# Substitutions in a minibinder against an Andreprevotia PilZ domain protein

The target was a PilZ domain-containing protein from Andreprevotia, possibly a single domain of it.

Target sequence: MSEAFTTPNRKIVGWRAAIILNPATPPLLGRVVEASSNTLVLLADQEIRSGQTCRLFIDLPGGAEKRYLDCKIKITTATLMGQISRFKLIGQIVDLSDQQRDLLNRALG

Starting minibinder, 69 residues: SIRERRRIMRRWMRRFLRRMRAFDREYREERREEGFEEEDDDFDDERRDIEWVEEIFERWLKLREKANQ

Modelled complex:
């Protein structure tokens, strides 16, 4: 019986991102460096603790049309990189509308 | 006031844009040092940068208004 499961598509990317922790604070800077259908790896200039949920607003590449992915992620891992003020964050995508899922899938190609 | 709010928002957006460009420059430097070479379409994306920052802050403002705090 053939297995329908495959290894999730993981793509090395360079998507600009803004991180919104809560409405009381201004957006933070980030960049998505790796993406799959359910997981994003980001670089950020500030620490975000594991367990926090935040919103991402991502500038997806592509043509002349603006493509913005708006999603929530839950941070599962946060690691200080070798430089000060650079953090690697791994997050699980918490929700996506059908339209946003289509956008992400197309960007993953 | 509306005028004061707009002025504050523009200041935040300019700061964010400046930081974003510095962050992007550092990111590109690191990739180049790692031997990645796809430099650079060099198309000035100034309009795209500004539009993206405007969308970010518009969304943030909507979230703040919903929080009604």
């Amino acid at each position: 019986m053939s297995e329908a499961f495959t290894t999730p598509n993981r793509k090395i990317v360079g998507w600009r991102a803004a991180i919104i922790l809560n409405p009381a604070t201004p957006p933070l800077l980030g960049r998505v460096v790796e993406a799959s259908s359910n997981t994003l790896v980001l670089l950020a200039d500030q620490e975000i603790r594991s367990g926090q949920t935040c919103r991402l607003f991502i500038d997806l590449p592509g043509g002349a049309e603006k493509r913005y992915l708006d999603c929530k992620i839950k941070i599962t891992t946060a690691t200080l990189m070798g430089q000060i003020s650079r953090f690697k964050l791994i997050g699980q995508i918490v929700d996506l509308s059908d339209q946003q899922r289509d956008l992400l899938n197309r960007a993953l190609g | 006031s509306i005028r004061e709010r707009r002025r504050i928002m523009r200041r935040w957006m300019r700061r964010f844009l400046r930081r974003m460009r510095a962050f992007d420059r550092e990111y590109r430097e690191e990739r180049r040092e790692e031997g990645f070479e796809e430099e650079d379409d060099d198309f000035d994306d100034e309009r795209r940068d500004i539009e993206w920052v405007e969308e970010i802050f518009e969304r943030w403002l909507k979230l703040r208004e919903k929080a009604n705090q």

The site spanned several target strands and their neighboring loops. It offered nonpolar surface at A18, I20, P23, P26, P27, L29, F57 and Y68, basic side chains at R16, R31, R55, K66 and R86, and acidic ones at D45, D59 and D70. The binder met it with two helices.

All structures and changes in binding described here came from computation, not measurement. Each variant was made from the parent, meaning the best design up to that point. Below, target residues are labeled as such, and all others belong to the binder.

## R48A/L63A

In the second helix, R48 formed a salt bridge with target D59 and a hydrogen bond to the target L60 backbone, while L63 lay against target I20, P23 and R55. In predicted binding, the advantage went to the parent. Neither alanine kept much contact, and the binder shifted. Lost reach was the likely cause, though either substitution could have been responsible.

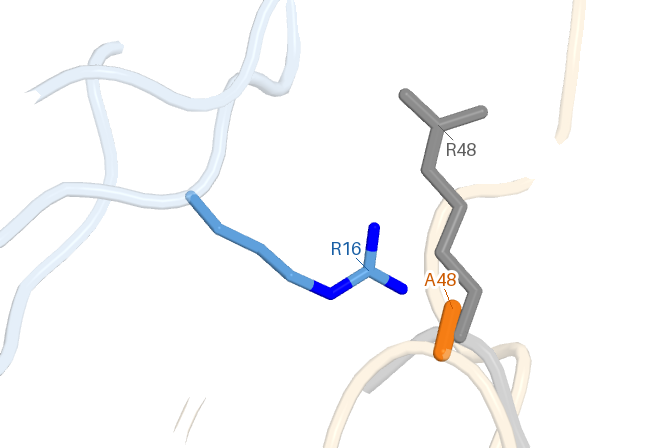
R48A near target R16, with the old side chain gray, the new one orange and the target blue. Throughout, dashed lines are the polar contacts of just the one model drawn; some don't hold up in repeat predictions, and the text doesn't count them.

## W12F/E55I

W12, in the first helix, touched target P26, and E55, in the second, rested on target F57 and Y68. With both substitutions in place, the modelled binder plausibly bound about as well, and the parent was kept. F12 met target P27 instead, and I55 retained only target Y68, suggesting that simply making position 55 nonpolar offered little.

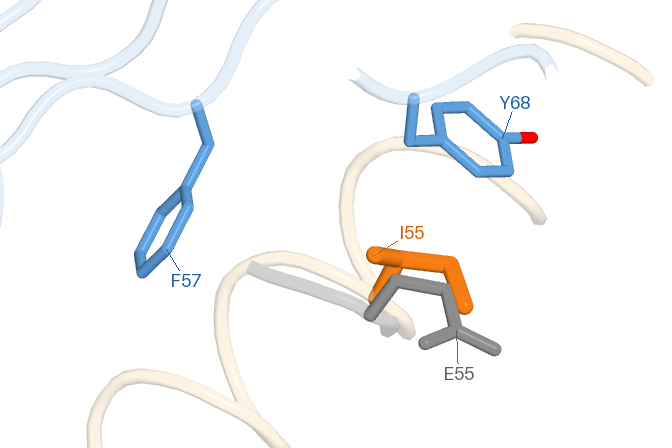
E55I beside target F57 and Y68.

## F23L/E55W

F23, in the first helix, spread over target L29, G30, L43, A44 and R86, while E55 faced target F57 and Y68. Relative to the parent, F23L/E55W strengthened the predicted association, and both substitutions were carried forward.

L23 kept only target L29, and W55 lay against the same two rings as the glutamate had. A broad indole probably suited that aromatic surface, although its effect was not separated from the leucine's.

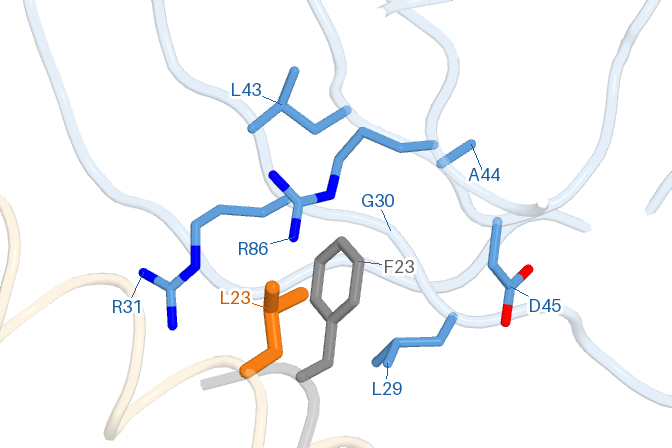
F23L among target L29, G30, L43, A44 and R86.

## L23Y/Y27M

L23 touched target L29. One turn along, Y27 contacted target G14 and R31 and hydrogen-bonded to the target V13 backbone. The pair appeared to have no effect on computed binding and was not adopted. Y23 reached both target L29 and R31, whereas M27 only grazed the surface, so a gain may have offset a loss.

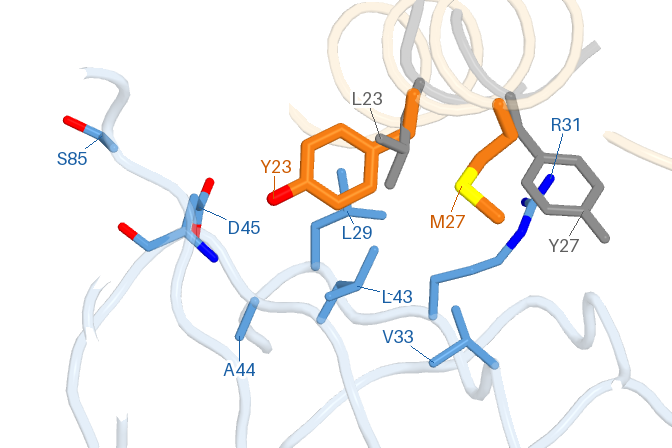
L23Y/Y27M near target L29, R31 and L43.

## R48N/I56Y/L63I

Along the second helix, R48 paired with target D59, I56 sat against target A18, P27 and F57, and L63 touched target R55 and F57. Predicted binding was greatly weakened relative to the parent.

N48 traded the salt bridge for a hydrogen bond to target K66. Y56 added target L29 and I63 added target P23, but F16 lost target A18, P27 and L28. The bulky tyrosine may have crowded F16 off their shared patch.

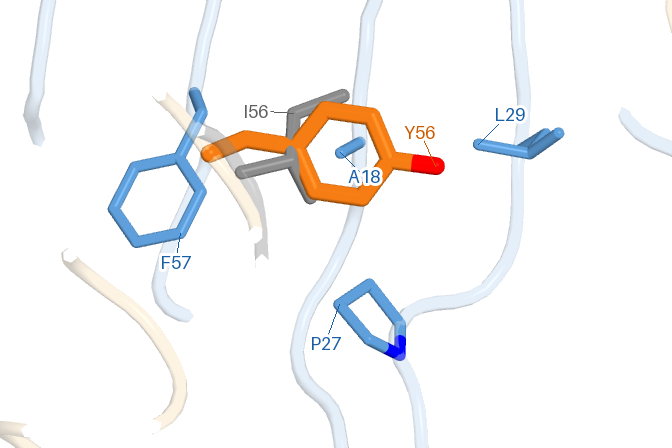
I56Y against target A18, P27, L29 and F57.

## D24F/E26N/R59E

All three original residues formed salt bridges: D24 with target R16 and R31, E26 with target R86, and, on the second helix, R59 with target D70. The prediction favored the parent. In a shifted pose, F24 lay on target G30, R31 and L43, N26 had no lasting partner, and E59 kept only target F57. New nonpolar contact apparently could not replace the charge pairs.

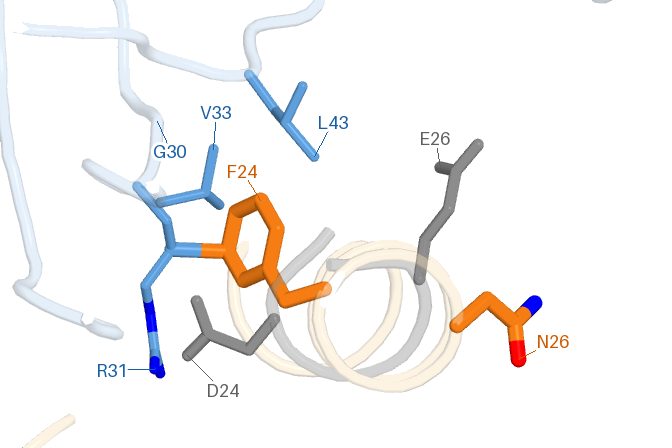
D24F/E26N near target G30, R31, V33 and L43.

## D24S/E26V/A67L

D24 and E26 paired with the target arginines, while A67, near the C terminus, touched target P23. With these substitutions, the binder was expected to bind less well. It moved, placing V26 on target L43, M81 and R86 and L67 on target P23 and A24, while S24 hardly reached target R31. Removing acids from a basic surface was again a plausible cost.

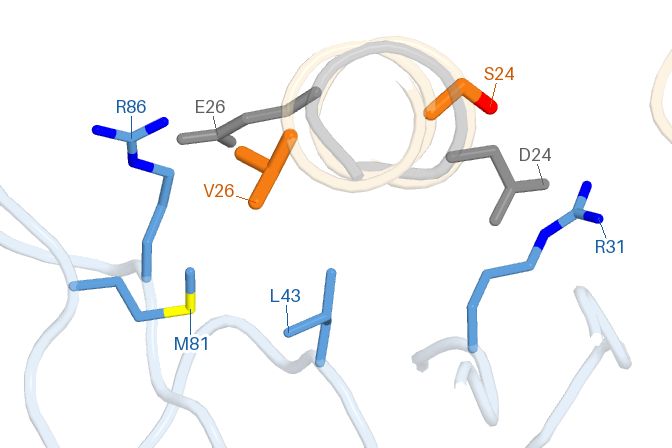
D24S/E26V near target R31, L43, M81 and R86.

## M20F/W55E/F57M

M20, in the first helix, contacted target R16 and L29. W55 covered target F57 and Y68, and the binder's own F57 touched target P27. Together the substitutions sharply weakened the modelled association.

The pose changed, F20 kept only target R16, and M57 made no consistent contact. E55 still met both rings and gained a salt bridge to target K66. Thinner nonpolar packing probably outweighed that new pair.

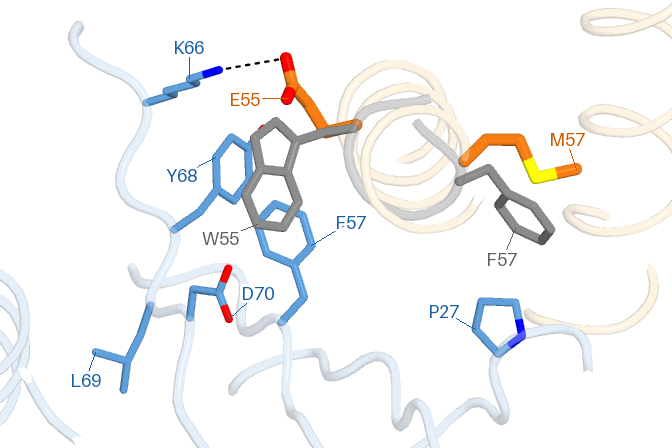
W55E/F57M near target P27, F57, K66 and Y68.

## R19F/D24R/W60T

In the first helix, R19 paired with target D45 and D24 with target R16 and R31. In the second, W60 nestled against target I20, T25, P26 and P27, hydrogen-bonding to the backbone of target P23 and T25. The combination appeared to impair predicted binding severely.

The binder shifted, and F19 found target G30, L43, A44 and D45. However, R24 faced like charges and T60 only skimmed the loop. Both repulsion and lost packing were likely contributors.

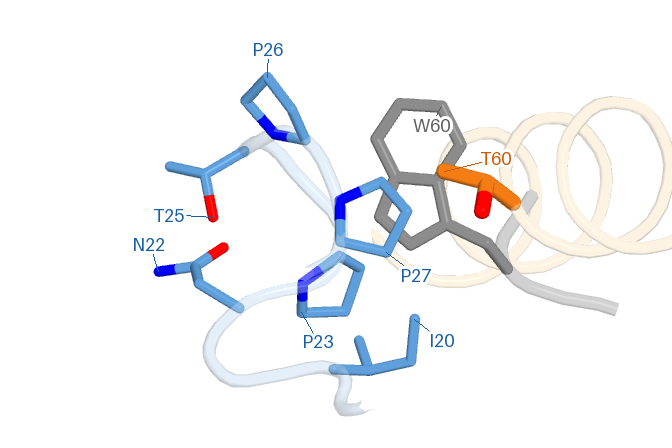
W60T beside target I20, P23, T25, P26 and P27.

## D24Q/R31K

D24 bridged target R16 and R31, whereas the binder's own R31, in the first helix, merely brushed target I12. Computed binding was weaker than the parent's. In an altered pose, Q24 touched target R31 without a salt bridge, and K31 paired with target E34. Since the old arginine had made so little contact, losing the charge at 24 seemed the likelier cause.

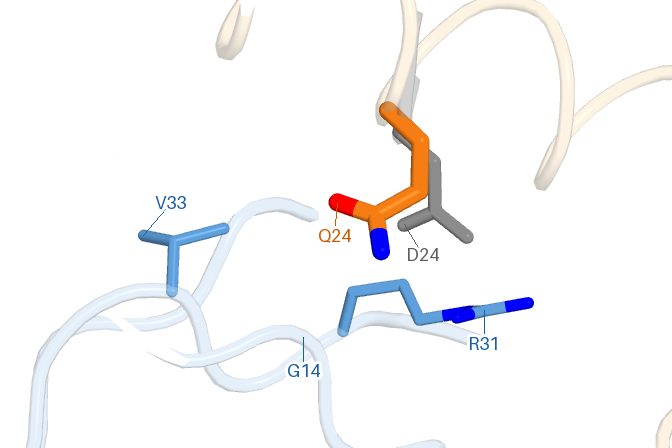
D24Q near target G14, R31 and V33.

## D24N/W55A

D24 engaged target R16 and R31, and W55 lay over target F57 and Y68. The parent held a large predicted advantage. N24 scarcely met target R31, A55 still touched both rings, and F16 lost target A18, P27 and L28. Asparagine approximates aspartate's shape without its charge, and alanine offers far less surface than tryptophan, so either loss could have mattered.

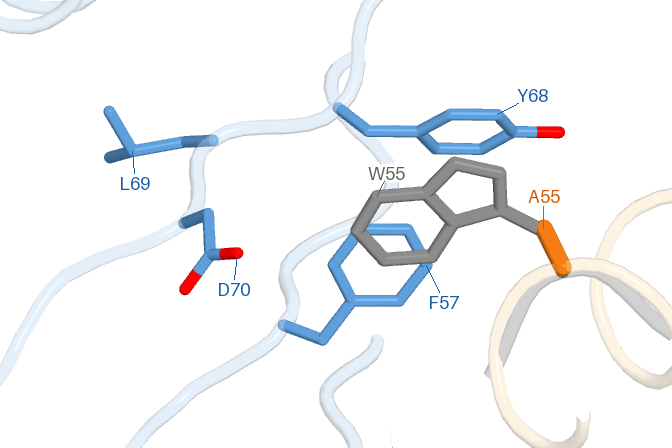
W55A beside target F57 and Y68.

## Y27D/R59V

Y27 contacted target V13, G14 and R31. R59 lay on target F57 and paired with target D70, despite the nearby positive charge of target R55. With Y27D/R59V in place, the modelled binder plausibly bound much worse.

D27 found no stable partner, V59 kept only target F57, and W52 lost target F57 and I58. The missing salt bridge may have been costly, and an acid at 27 apparently gained nothing from the basic surface nearby.

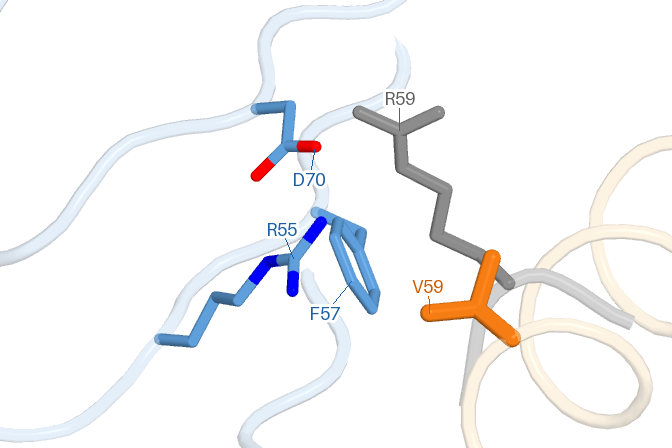
R59V near target R55, F57 and D70.

## L23A/W52Y/L63F

L23 touched target L29, and L63 touched target R55 and F57. W52, in the second helix, spanned target R16, A17, F57, I58, D59 and Y68. The substitutions weakened the predicted association relative to the parent.

A23 met target R86, F63 added target I20, and Y52 hydrogen-bonded to the backbone of target A18 and F57. The binder also moved, drawing F16 off target A18 and P27, which may have cost more than the new bonds supplied.

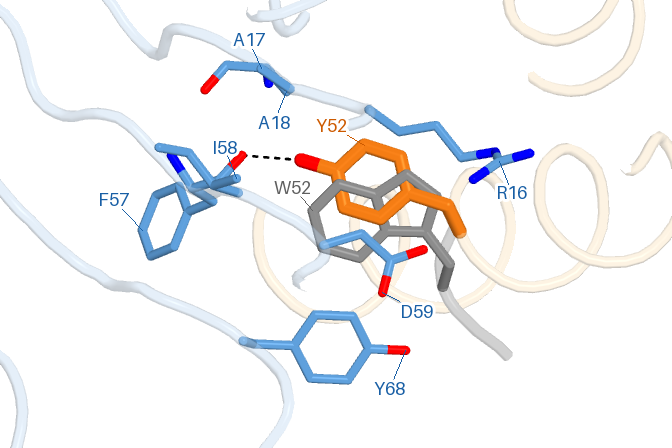
W52Y among target R16, A17, A18, F57, D59 and Y68.

## L23D/E33L/D49E

In the first helix, L23 rested on target L29 and E33 had no regular target contact. In the second, D49 paired with target R16. This combination appeared to improve computed binding, and it became the parent.

D23 kept target L29 and added a salt bridge to target R31. E49 preserved the pairing with target R16, and L33 stayed out of contact. The added charge pair or glutamate's longer reach could have helped, but none of the three substitutions was tested alone.

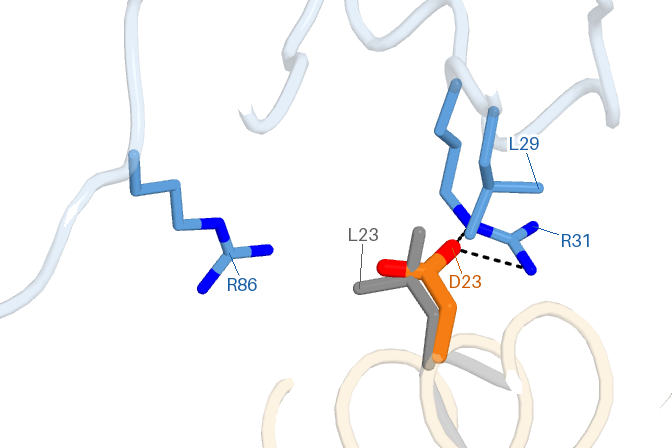
L23D near target L29, R31 and R86.

## D23L/Y27L

D23 contacted target L29 and paired with target R31, while Y27 lay on target G14 and R31. Predicted binding was essentially unchanged, and the parent stayed. L23 retained target L29, and L27 met target R31 and L43. The salt bridge at 23 therefore seemed dispensable, at least alongside L27, which argued against giving it sole credit for the preceding gain.

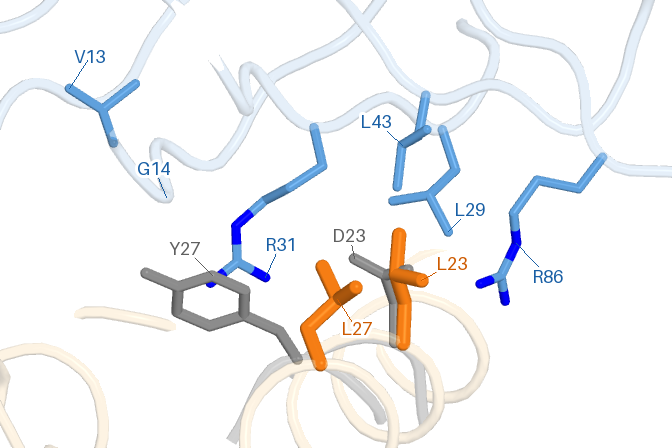
D23L/Y27L near target G14, L29, R31 and L43.

## E51V/W60Y

E51, in the second helix, lightly touched target K66 and Y68, and W60 occupied the target's proline-rich loop. The computed comparison was a tie, so neither substitution was kept. V51 leaned on target K66. Y60 reproduced the tryptophan's packing and its hydrogen bonds to the backbone of target P23 and T25, suggesting that another polar aromatic could fill this role.

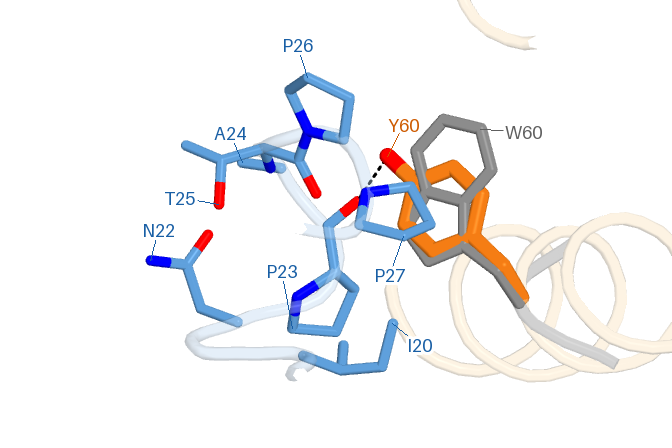
W60Y beside target I20, P23, T25, P26 and P27.

## F57L/A67R

Binder F57 touched target P27, and A67 touched target P23. With both replaced, the binder was predicted to bind less well. R67 kept its proline contact, but L57 fell out of contact, and M20 and D23 lost target L29. The ring at 57 may have helped seat the helices, although a cost from the arginine could not be excluded.

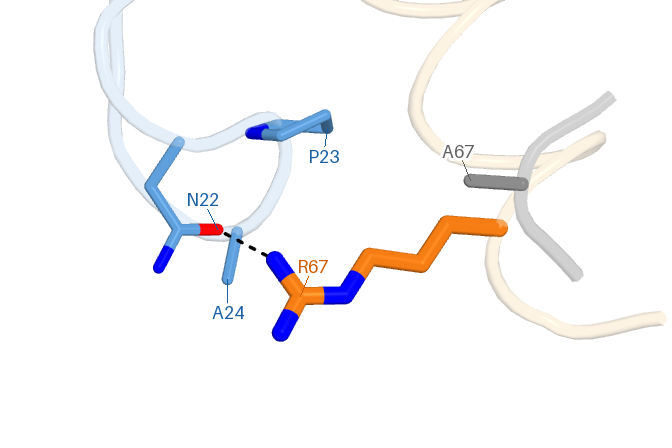
A67R beside target N22, P23 and A24.

## D23L/E49D/R59L

D23, E49 and R59 formed salt bridges with target R31, R16 and D70, respectively. Relative to the parent, the substitutions greatly weakened the modelled association.

L23 lay on target L29 and R86, D49 still paired with target R16, and L59 kept only target F57. Because L23 and D49 had both served in an earlier parent, suspicion fell mainly on losing R59, though undoing those two changes may have contributed.

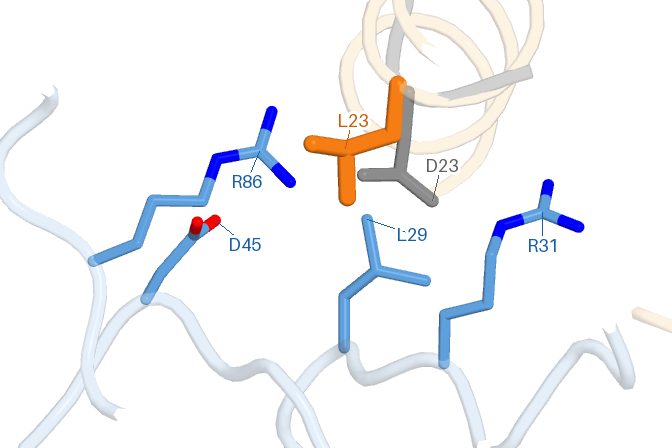
D23L near target L29, R31, D45 and R86.

## F16W/W52F/I56T

F16, in the first helix, covered target A18, P27, L28 and L29. W52 spanned the strands around target R16 and F57, and I56 met target A18, P27 and F57. The set appeared to impair predicted binding.

All three replacements kept their partners, and W16 added a hydrogen bond to the target P27 backbone, so the contacts did not explain the result. Smaller side chains at 52 and 56 may have packed less snugly.

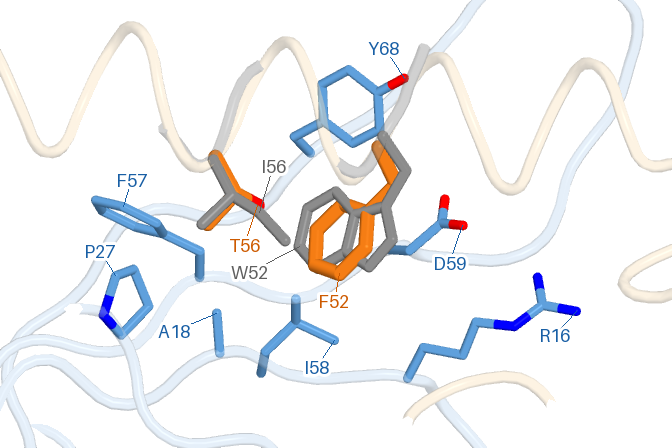
W52F/I56T among target R16, A18, P27, F57 and Y68.

## The final design: F23D/E33L/D49E/E55W

The best design came from F23L/E55W followed by L23D/E33L/D49E. It was predicted to bind far better than the start, and its interface was modelled with confidence.

Final sequence: SIRERRRIMRRWMRRFLRRMRADDREYREERRLEGFEEEDDDFDDERREIEWVEWIFERWLKLREKANQ

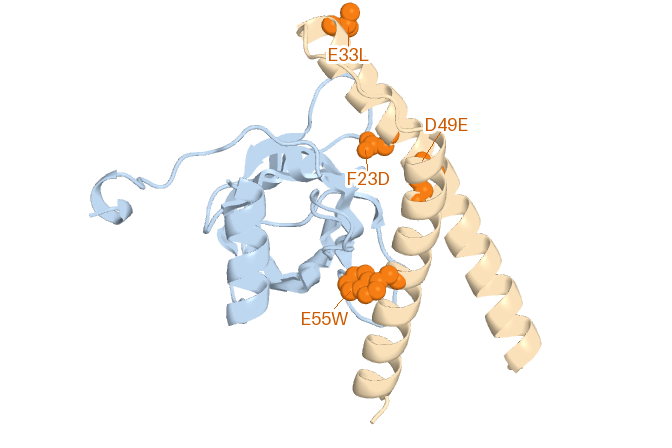
The final complex, with the target pale blue, the binder pale orange and side chains that differ from the start as orange spheres.

## What this target wanted from a binder

The predictions favored a nonpolar core, with F16, M20, I56 and F57 around target A18, P27 and L29, and large aromatics at 52 and 55 over target F57 and Y68. At 60, they favored a ring able to hydrogen-bond to the target loop, either tryptophan or tyrosine.

Around that core, they favored complementary charges: D24 for target R16 and R31, an acid at 49 for target R16, and R59 for target D70. Every variant that replaced D24 or R59 fared worse, though always alongside other substitutions. More limited evidence supported keeping R19, E26 and R48 opposite target D45, R86 and D59. Positions 23 and 27 were more permissive, with aspartate, leucine or tyrosine tolerated at 23, and tyrosine, methionine or leucine at 27.

The predictions disfavored combinations that neutralized or reversed the charge at 24 or 59, shrank the core aromatics markedly, or put a bulky or polar residue at 56. They also disfavored variants that shifted the binder or drew F16 off its patch, even when new contacts formed elsewhere.